The starting design was an antibody Fv modelled against a largely helical surface of a bacterial addiction module antidote protein of the HigA family. Residues are numbered sequentially along each chain, without a standard antibody scheme. All structures and binding outcomes described here were computed, and none was measured.

Target sequence: MVKNGLPAIHPGEFLREILEERGISQAEFSRMVGVSPMRISHIVKGTRPVTAEIALLFGRAFGQSPQYWLNLQAAYDLKLAERAIGGRLKAVSELAPA

Starting design: VH: QVQLQESGPGLVKPSETLSLTCTVSGFLSKGNFLHWVRQAPGKGLEWLGVILGSGLENYNTPFTSRLTISVDTSKNQFSLKLSSVTAADTAVYYCARSPALRSHHWGQGTLVTVSS VL: EIVLTQSPDFQSVTPKEKVTITCRASQSVYNDLHWYQQKPDQSPKLLIKHGKTLDSGIPSRFSGSGSGTDFTLTINSLEAEDAATYYCQQETLFYSTFGQGTKLEIK

The predicted pose of the binder on its target:
């Protein structure tokens, strides 16, 4: 896989952009999906992850597959983990073919 | 308003690498979906792939071994490289930008001919 | 891969008539289905986004409906300028495909 040189981007940045485009406040969106405003704010700020529960609620609200949000979160987590894991990754050898 | 412009050679020899750059005027948001699409003469639209700042890259299945999309946000540019081209890769190539839940900015397209 | 099948492939149409074009997806695309108009030698132009939302500046005679697998583009009083090729596109799960296109010509 060719490494993507872009910075890690939390799913919350996508949520913020969507809400701004639609003219929906975080408070209004919180009511629409039944999630506390604090949790929505933390997701937008990137301090809290999109969980499977949240992905289901967002998918229903936007008419999207919940996997859309989980894929964004997984990509973010992998970029952060790769940065944090350092040399440990290179120390793991690929298993021999079966 | 956002404008996209494709650039690169109009003629590429078979077996070589087709390389195109899309310059985006205006702000290139980290949340944007950046696409390449092509259209062979007289044919329909064919999606090639997408890249976005979260690190997601997806390519249309026939192209996974030959196609690379990359982004240089400092220059507001993203690029296409398609290796091992043949005459079947002759097409008008479009770059396109699709913000989350918005999909309406296309370049003018650039014809690339693959010929000896 | 999600295959989008448009119907019809071609239609000869009379001005002021209602025209209906369908797009069927091989599996659910939720509301991630868009309609484009393309005239000769031009880039595609977005008409309808997310199944039913008109893009800015698009005449109200265009409308879209459907979700999931079955989508319809309707032109509710065809104008001569609407002669073009129309494509549906899905972008579900960051993988996109286009329908094969529907060409409308004026009788």

Heavy-chain Phe33 and Leu52 rested against target Phe14, while heavy-chain Leu101 lay among target Ile18, Phe62 and Gln64. Beside it, heavy-chain Arg102 formed salt bridges with target Glu17 and Glu21. Light-chain Tyr30 and Asn31 covered the target loop from Gly63 to Ser65, and light-chain Leu93 and Phe94 met the helix that follows. Each candidate was made from, and compared with, the best design so far, termed the baseline.

The first candidate, heavy-chain S54D, left predicted affinity about level. The serine in CDR-H2 had only grazed target Ile9, Ala75, Tyr76 and Lys79, whereas the aspartate settled against target Leu6. Heavy-chain Leu101 also reached target Tyr68, but these additions brought no clear benefit, and the mutation was not kept.

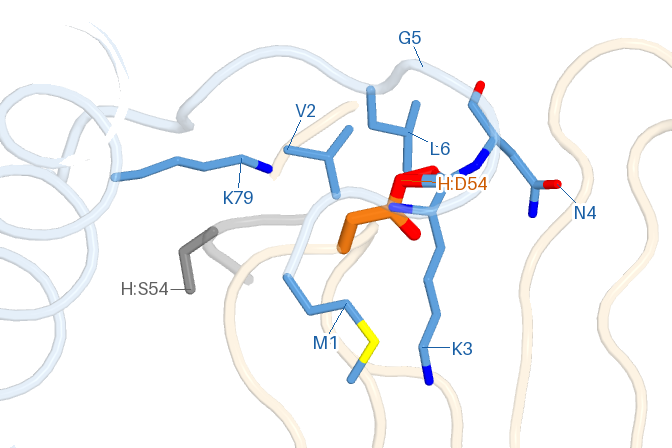
Heavy-chain S54D near target Asn4, Leu6 and Lys79, with the old binder laid onto the new pose, the old side chain gray, the new one orange and target residues blue. Here and below, any dashes link polar atoms that lie close in one sampled model; the description keeps to bonds found in a majority of the models.

With heavy-chain L56S + light-chain F94M in place, predicted binding was weaker than for the baseline. The leucine had scarcely met target Asn4, but the phenylalanine had lain against target Tyr68, Asn71 and Leu72. Losing that broad aromatic surface is a plausible cause, although the candidate gave no reliable pose and the two effects could not be separated.

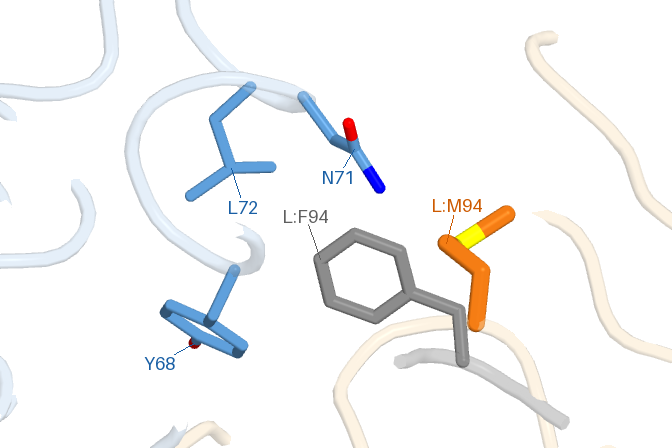
Light-chain F94M beside target Tyr68, Asn71 and Leu72, with the variant laid onto the earlier pose.

The heavy-chain R102Y + light-chain L93G variant was predicted to be less able to bind. Tyrosine cannot supply the charge that arginine had offered target Glu17 and Glu21, and glycine has no side chain to replace the leucine against target Gln67. Either loss might have mattered, but the new complex could not be modelled with confidence.

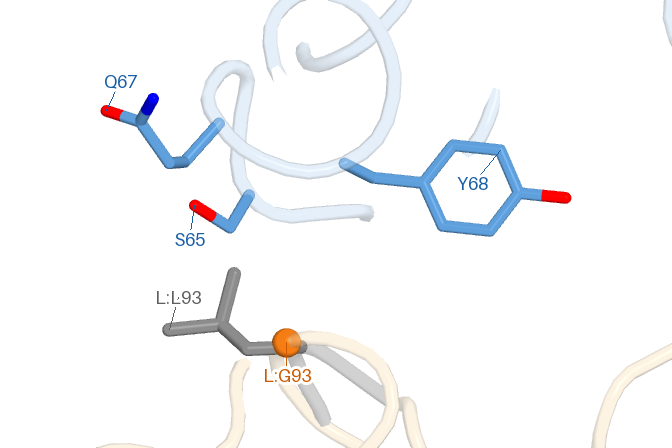
Light-chain L93G near target Ser65, Gln67 and Tyr68, superimposed on the earlier pose.

The computed outcome for heavy-chain E57F was a loss. The glutamate had lightly brushed target Val2, Lys3 and Asn4. A hydrophobic ring may suit that mostly polar terminus less well than an acid does, though such faint contacts, with no dependable new pose, explained little.

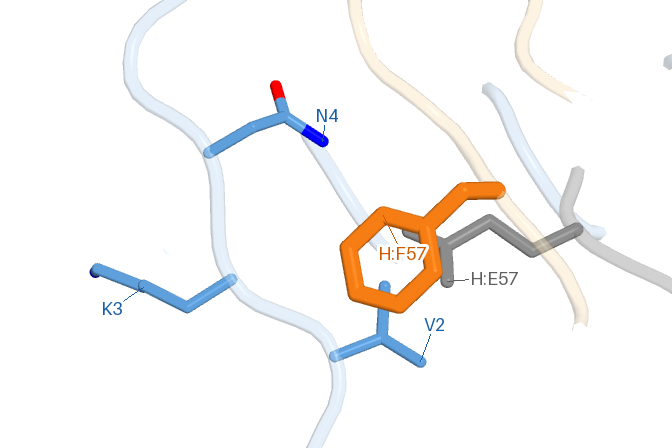
Heavy-chain E57F beside target Val2, Lys3 and Asn4.

Heavy-chain G55Q was a predicted improvement and became the baseline. Where glycine had hardly reached target Asn4 and Lys79, glutamine hydrogen-bonded to the backbone of target Ile9 and packed against Ile9, Ala75 and Lys79. Heavy-chain Ser54 also gained a hydrogen bond to target Lys79, and heavy-chain Ala100 met target Phe14. The longer side chain probably filled unused space while bringing its amide to a backbone partner.

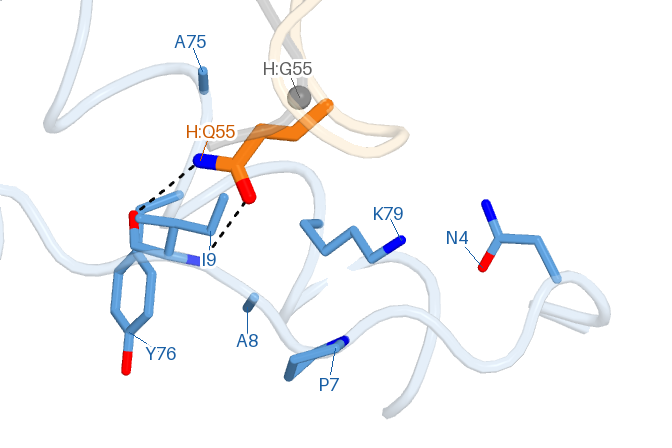
Heavy-chain G55Q among target Ile9, Ala75 and Lys79.

The binder with heavy-chain L52T was expected to bind less avidly than this baseline. Leucine had covered target Ile9 and Phe14, whereas threonine only skimmed Phe14. Heavy-chain Lys30 also lost its salt bridge to target Glu13, heavy-chain Ser54 its bond to target Lys79, and heavy-chain Arg102 its packing against target Glu21. The shorter, more polar residue seemed unable to fill this hydrophobic site.

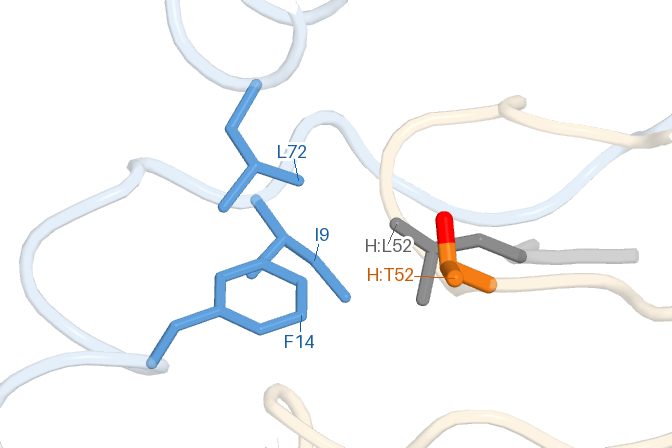
Heavy-chain L52T facing target Ile9, Phe14 and Leu72.

For heavy-chain L52D + light-chain D32Y, predicted affinity fell sharply. The first mutation put a charge where leucine had met target Ile9 and Phe14, and the second put a bulky ring where aspartate had just reached target Gln64. The cost of burying an acid would agree with the threonine result, but no trustworthy pose emerged, and the tyrosine may have contributed.

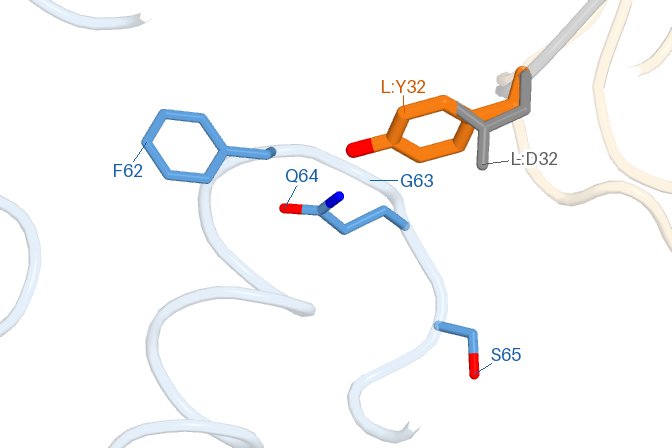
Light-chain D32Y near target Phe62 to Ser65, superimposed on the earlier pose.

With heavy-chain G31W + light-chain N31L, modelled binding was about the same as for the baseline. Tryptophan packed against target Phe14 and Glu17, which glycine had only grazed. The light-chain leucine lost the asparagine's hydrogen bond to the backbone of target Phe62 but kept the packing and backbone-to-backbone bond with target Gly63. A gain may have offset a loss, or both may have been small, and neither mutation was retained.

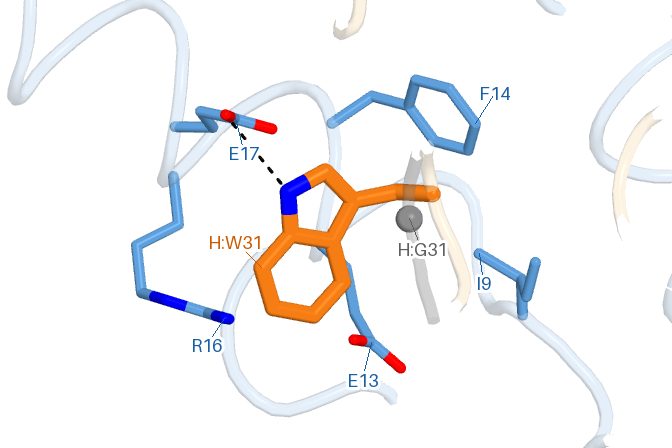
Heavy-chain G31W beside target Glu13, Phe14 and Glu17.

Light-chain L93S was predicted to leave the antibody about as able to bind, and was set aside. Serine exchanged the leucine's packing against target Gln67 for glancing contacts in the same area, and heavy-chain Arg102 lost its hold on target Glu21. A large side chain therefore appeared dispensable at this light-chain position.

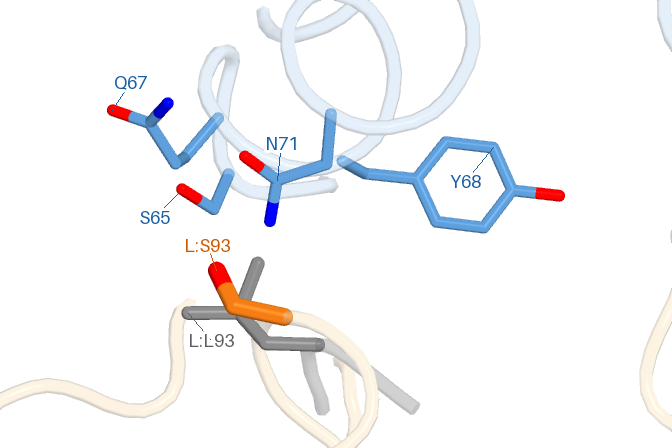
Light-chain L93S near target Ser65, Gln67, Tyr68 and Asn71.

Relative to the baseline, heavy-chain P99N + light-chain Y30T gave a computed loss. Asparagine traded the proline's packing against target Glu17 for a hydrogen bond to Glu21, while threonine gave up most of the tyrosine's contact with target Gln64 and Ser65. Heavy-chain Ala100 and Leu101 gained contacts, but heavy-chain Arg102 lost its salt bridge to target Glu21, and light-chain Asn31 its bond to target Phe62. The new interactions apparently did not compensate, though neither mutation could be blamed alone.

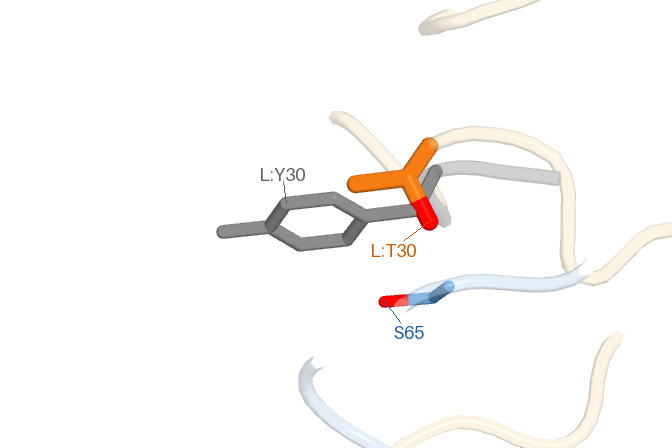
Light-chain Y30T beside target Ser65, with the old binder laid onto the new pose.

Heavy-chain R102S + light-chain F94I was likely neutral for predicted binding and was not adopted. Serine made no stable contact where arginine had paired with target Glu21, and isoleucine kept target Tyr68 and Leu72 but lost Asn71. The links from heavy-chain Lys30 to target Glu13 and from light-chain Asn31 to target Phe62 also disappeared. The contacts did not explain why these losses were tolerated.

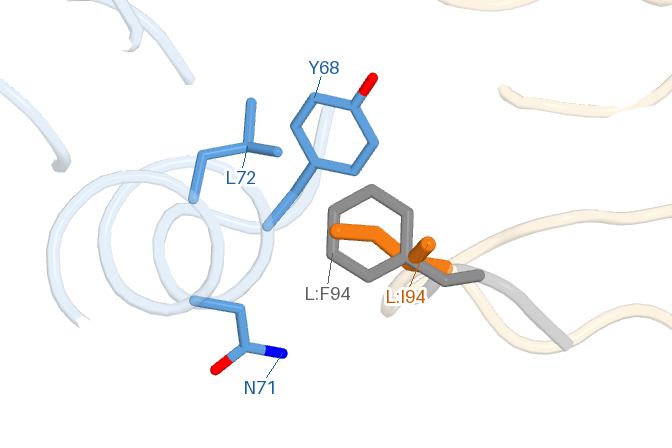
Light-chain F94I facing target Tyr68, Asn71 and Leu72.

The binder with light-chain F94Y was expected to bind less avidly than the baseline. Tyrosine preserved the packing against target Tyr68, Asn71 and Leu72 and added hydrogen bonds to the backbones of Tyr68 and Leu72, while heavy-chain Ala100 lost contact with target Ile18. Taking the hydroxyl out of water, or shifting to accommodate it, may have cost more than the new bonds returned.

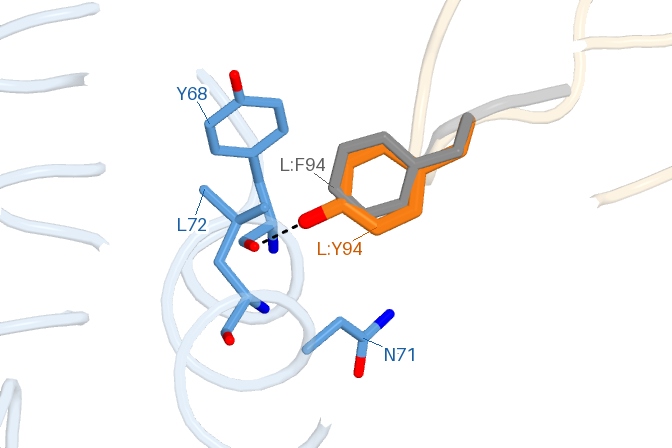
Light-chain F94Y beside target Tyr68, Asn71 and Leu72.

Predicted affinity was essentially flat for heavy-chain G53K + light-chain N31S, so the baseline stood. Lysine lay against target Leu6, which glycine had scarcely reached. Serine, like leucine before it, lost the bond to target Phe62 but kept the contacts with Gly63, consistent with a backbone interaction that tolerates different side chains.

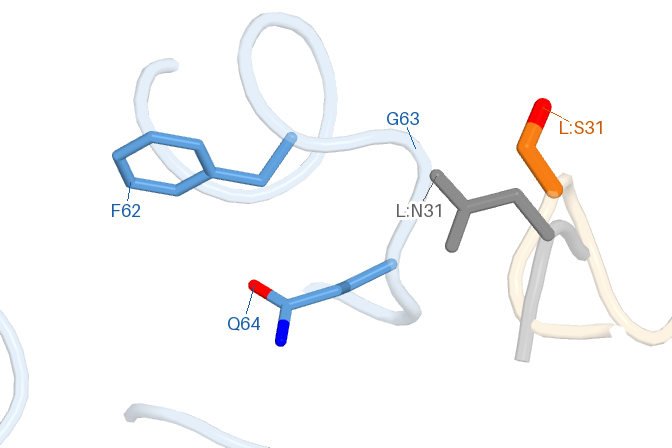
Light-chain N31S alongside target Phe62, Gly63 and Gln64.

With heavy-chain S54D + light-chain D32N in place, predicted binding was stronger, and both mutations were carried forward. Serine had hydrogen-bonded to target Asn4 and Lys79. Aspartate instead bonded to the backbones of target Gly5 and Leu6 and formed a salt bridge with Lys79, while still resting on Leu6. The light-chain residue remained at the fringe of target Gln64. Since S54D had been neutral earlier, the neighbouring heavy-chain Gln55 may have helped position the acid, although a contribution from D32N could not be excluded.

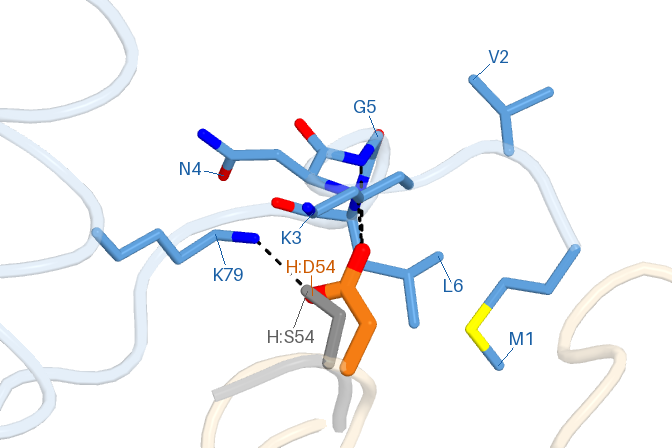
Heavy-chain S54D among target Asn4, Gly5, Leu6 and Lys79.

The heavy-chain G31L variant was predicted to be better able to bind and became the baseline. Glycine had offered only faint contact with target Ile9, Phe14 and Glu17, whereas leucine packed against target Glu13, Phe14 and Glu17. It probably covered the aromatic ring and the aliphatic stems of the glutamates. Tryptophan had reached the same helix without a net gain, but in a different baseline and alongside a second mutation.

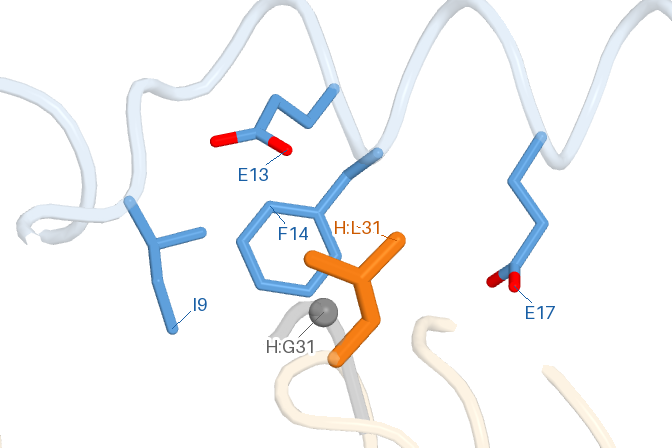
Heavy-chain G31L beside target Ile9, Glu13, Phe14 and Glu17.

The computed outcome for heavy-chain R102V + light-chain F94I was a large loss. Valine made no lasting contact where arginine had bridged target Glu17 and Glu21, and isoleucine again lost target Asn71. Heavy-chain Leu101 also left target Phe62 and Gln64, and heavy-chain Lys30 left target Ile9. Because F94I had been tolerated with R102S, the branched valine may have disturbed CDR-H3, or the arginine may have mattered more in a baseline where it engaged both glutamates.

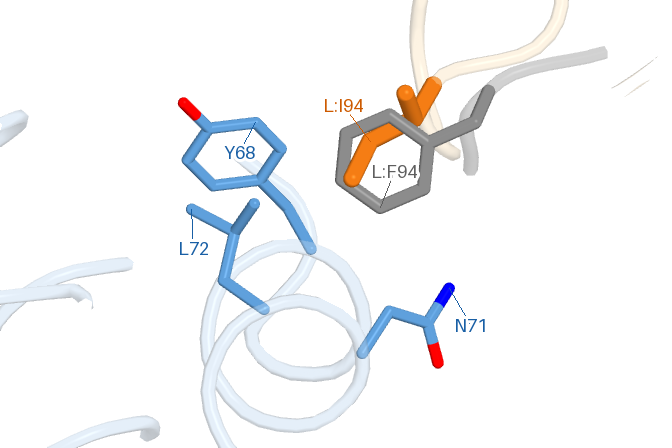
Light-chain F94I near target Tyr68, Asn71 and Leu72.

The best design overall therefore carried heavy-chain G31L + S54D + G55Q and light-chain D32N. It was predicted to bind far better than the starting design, and its interface was modelled with confidence.

Final design: VH: QVQLQESGPGLVKPSETLSLTCTVSGFLSKLNFLHWVRQAPGKGLEWLGVILGDQLENYNTPFTSRLTISVDTSKNQFSLKLSSVTAADTAVYYCARSPALRSHHWGQGTLVTVSS VL: EIVLTQSPDFQSVTPKEKVTITCRASQSVYNNLHWYQQKPDQSPKLLIKHGKTLDSGIPSRFSGSGSGTDFTLTINSLEAEDAATYYCQQETLFYSTFGQGTKLEIK

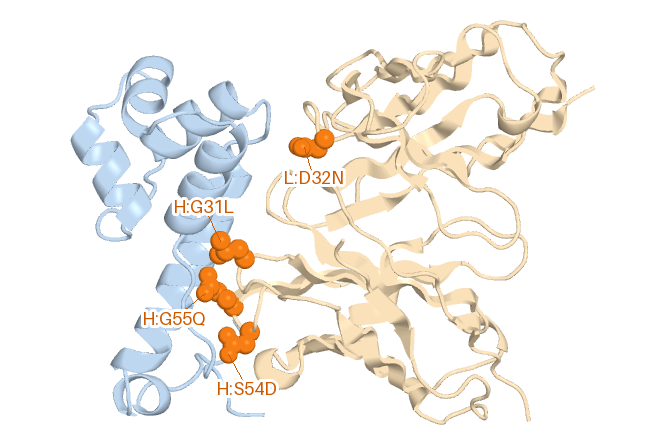
The final complex, with the target pale blue, the binder pale orange and the side chains that differ from the start as orange spheres.

Taken together, the predictions favored hydrophobic cover around target Ile9 and Phe14, supplied by heavy-chain Leu31, Phe33 and Leu52, bordered by polar side chains that reach the target backbone. Glutamine at heavy-chain position 55 served that role, as did aspartate at position 54, which also paired with target Lys79 and was favored in the company of heavy-chain Gln55 and light-chain Asn32. The rest of the preferred interface set heavy-chain Leu101 against target Ile18 and Phe62, the positive heavy-chain Arg102 opposite target Glu17 and Glu21, and the aromatic light-chain Tyr30 and Phe94 against the target's Gln64 loop and Tyr68 helix. Light-chain positions 31 and 93 appeared more permissive.

The predictions disfavored short polar residues at heavy-chain position 52, phenylalanine at heavy-chain position 57 and an added hydroxyl on light-chain Phe94. Replacing heavy-chain Pro99 or Arg102, or light-chain Tyr30, looked risky, though that evidence came only from paired mutations and was mixed for the arginine. Extra contacts did not always help, and the most clearly attributable gains in predicted binding came from replacing the glycines at heavy-chain positions 31 and 55 with side chains suited to the target surface beside them.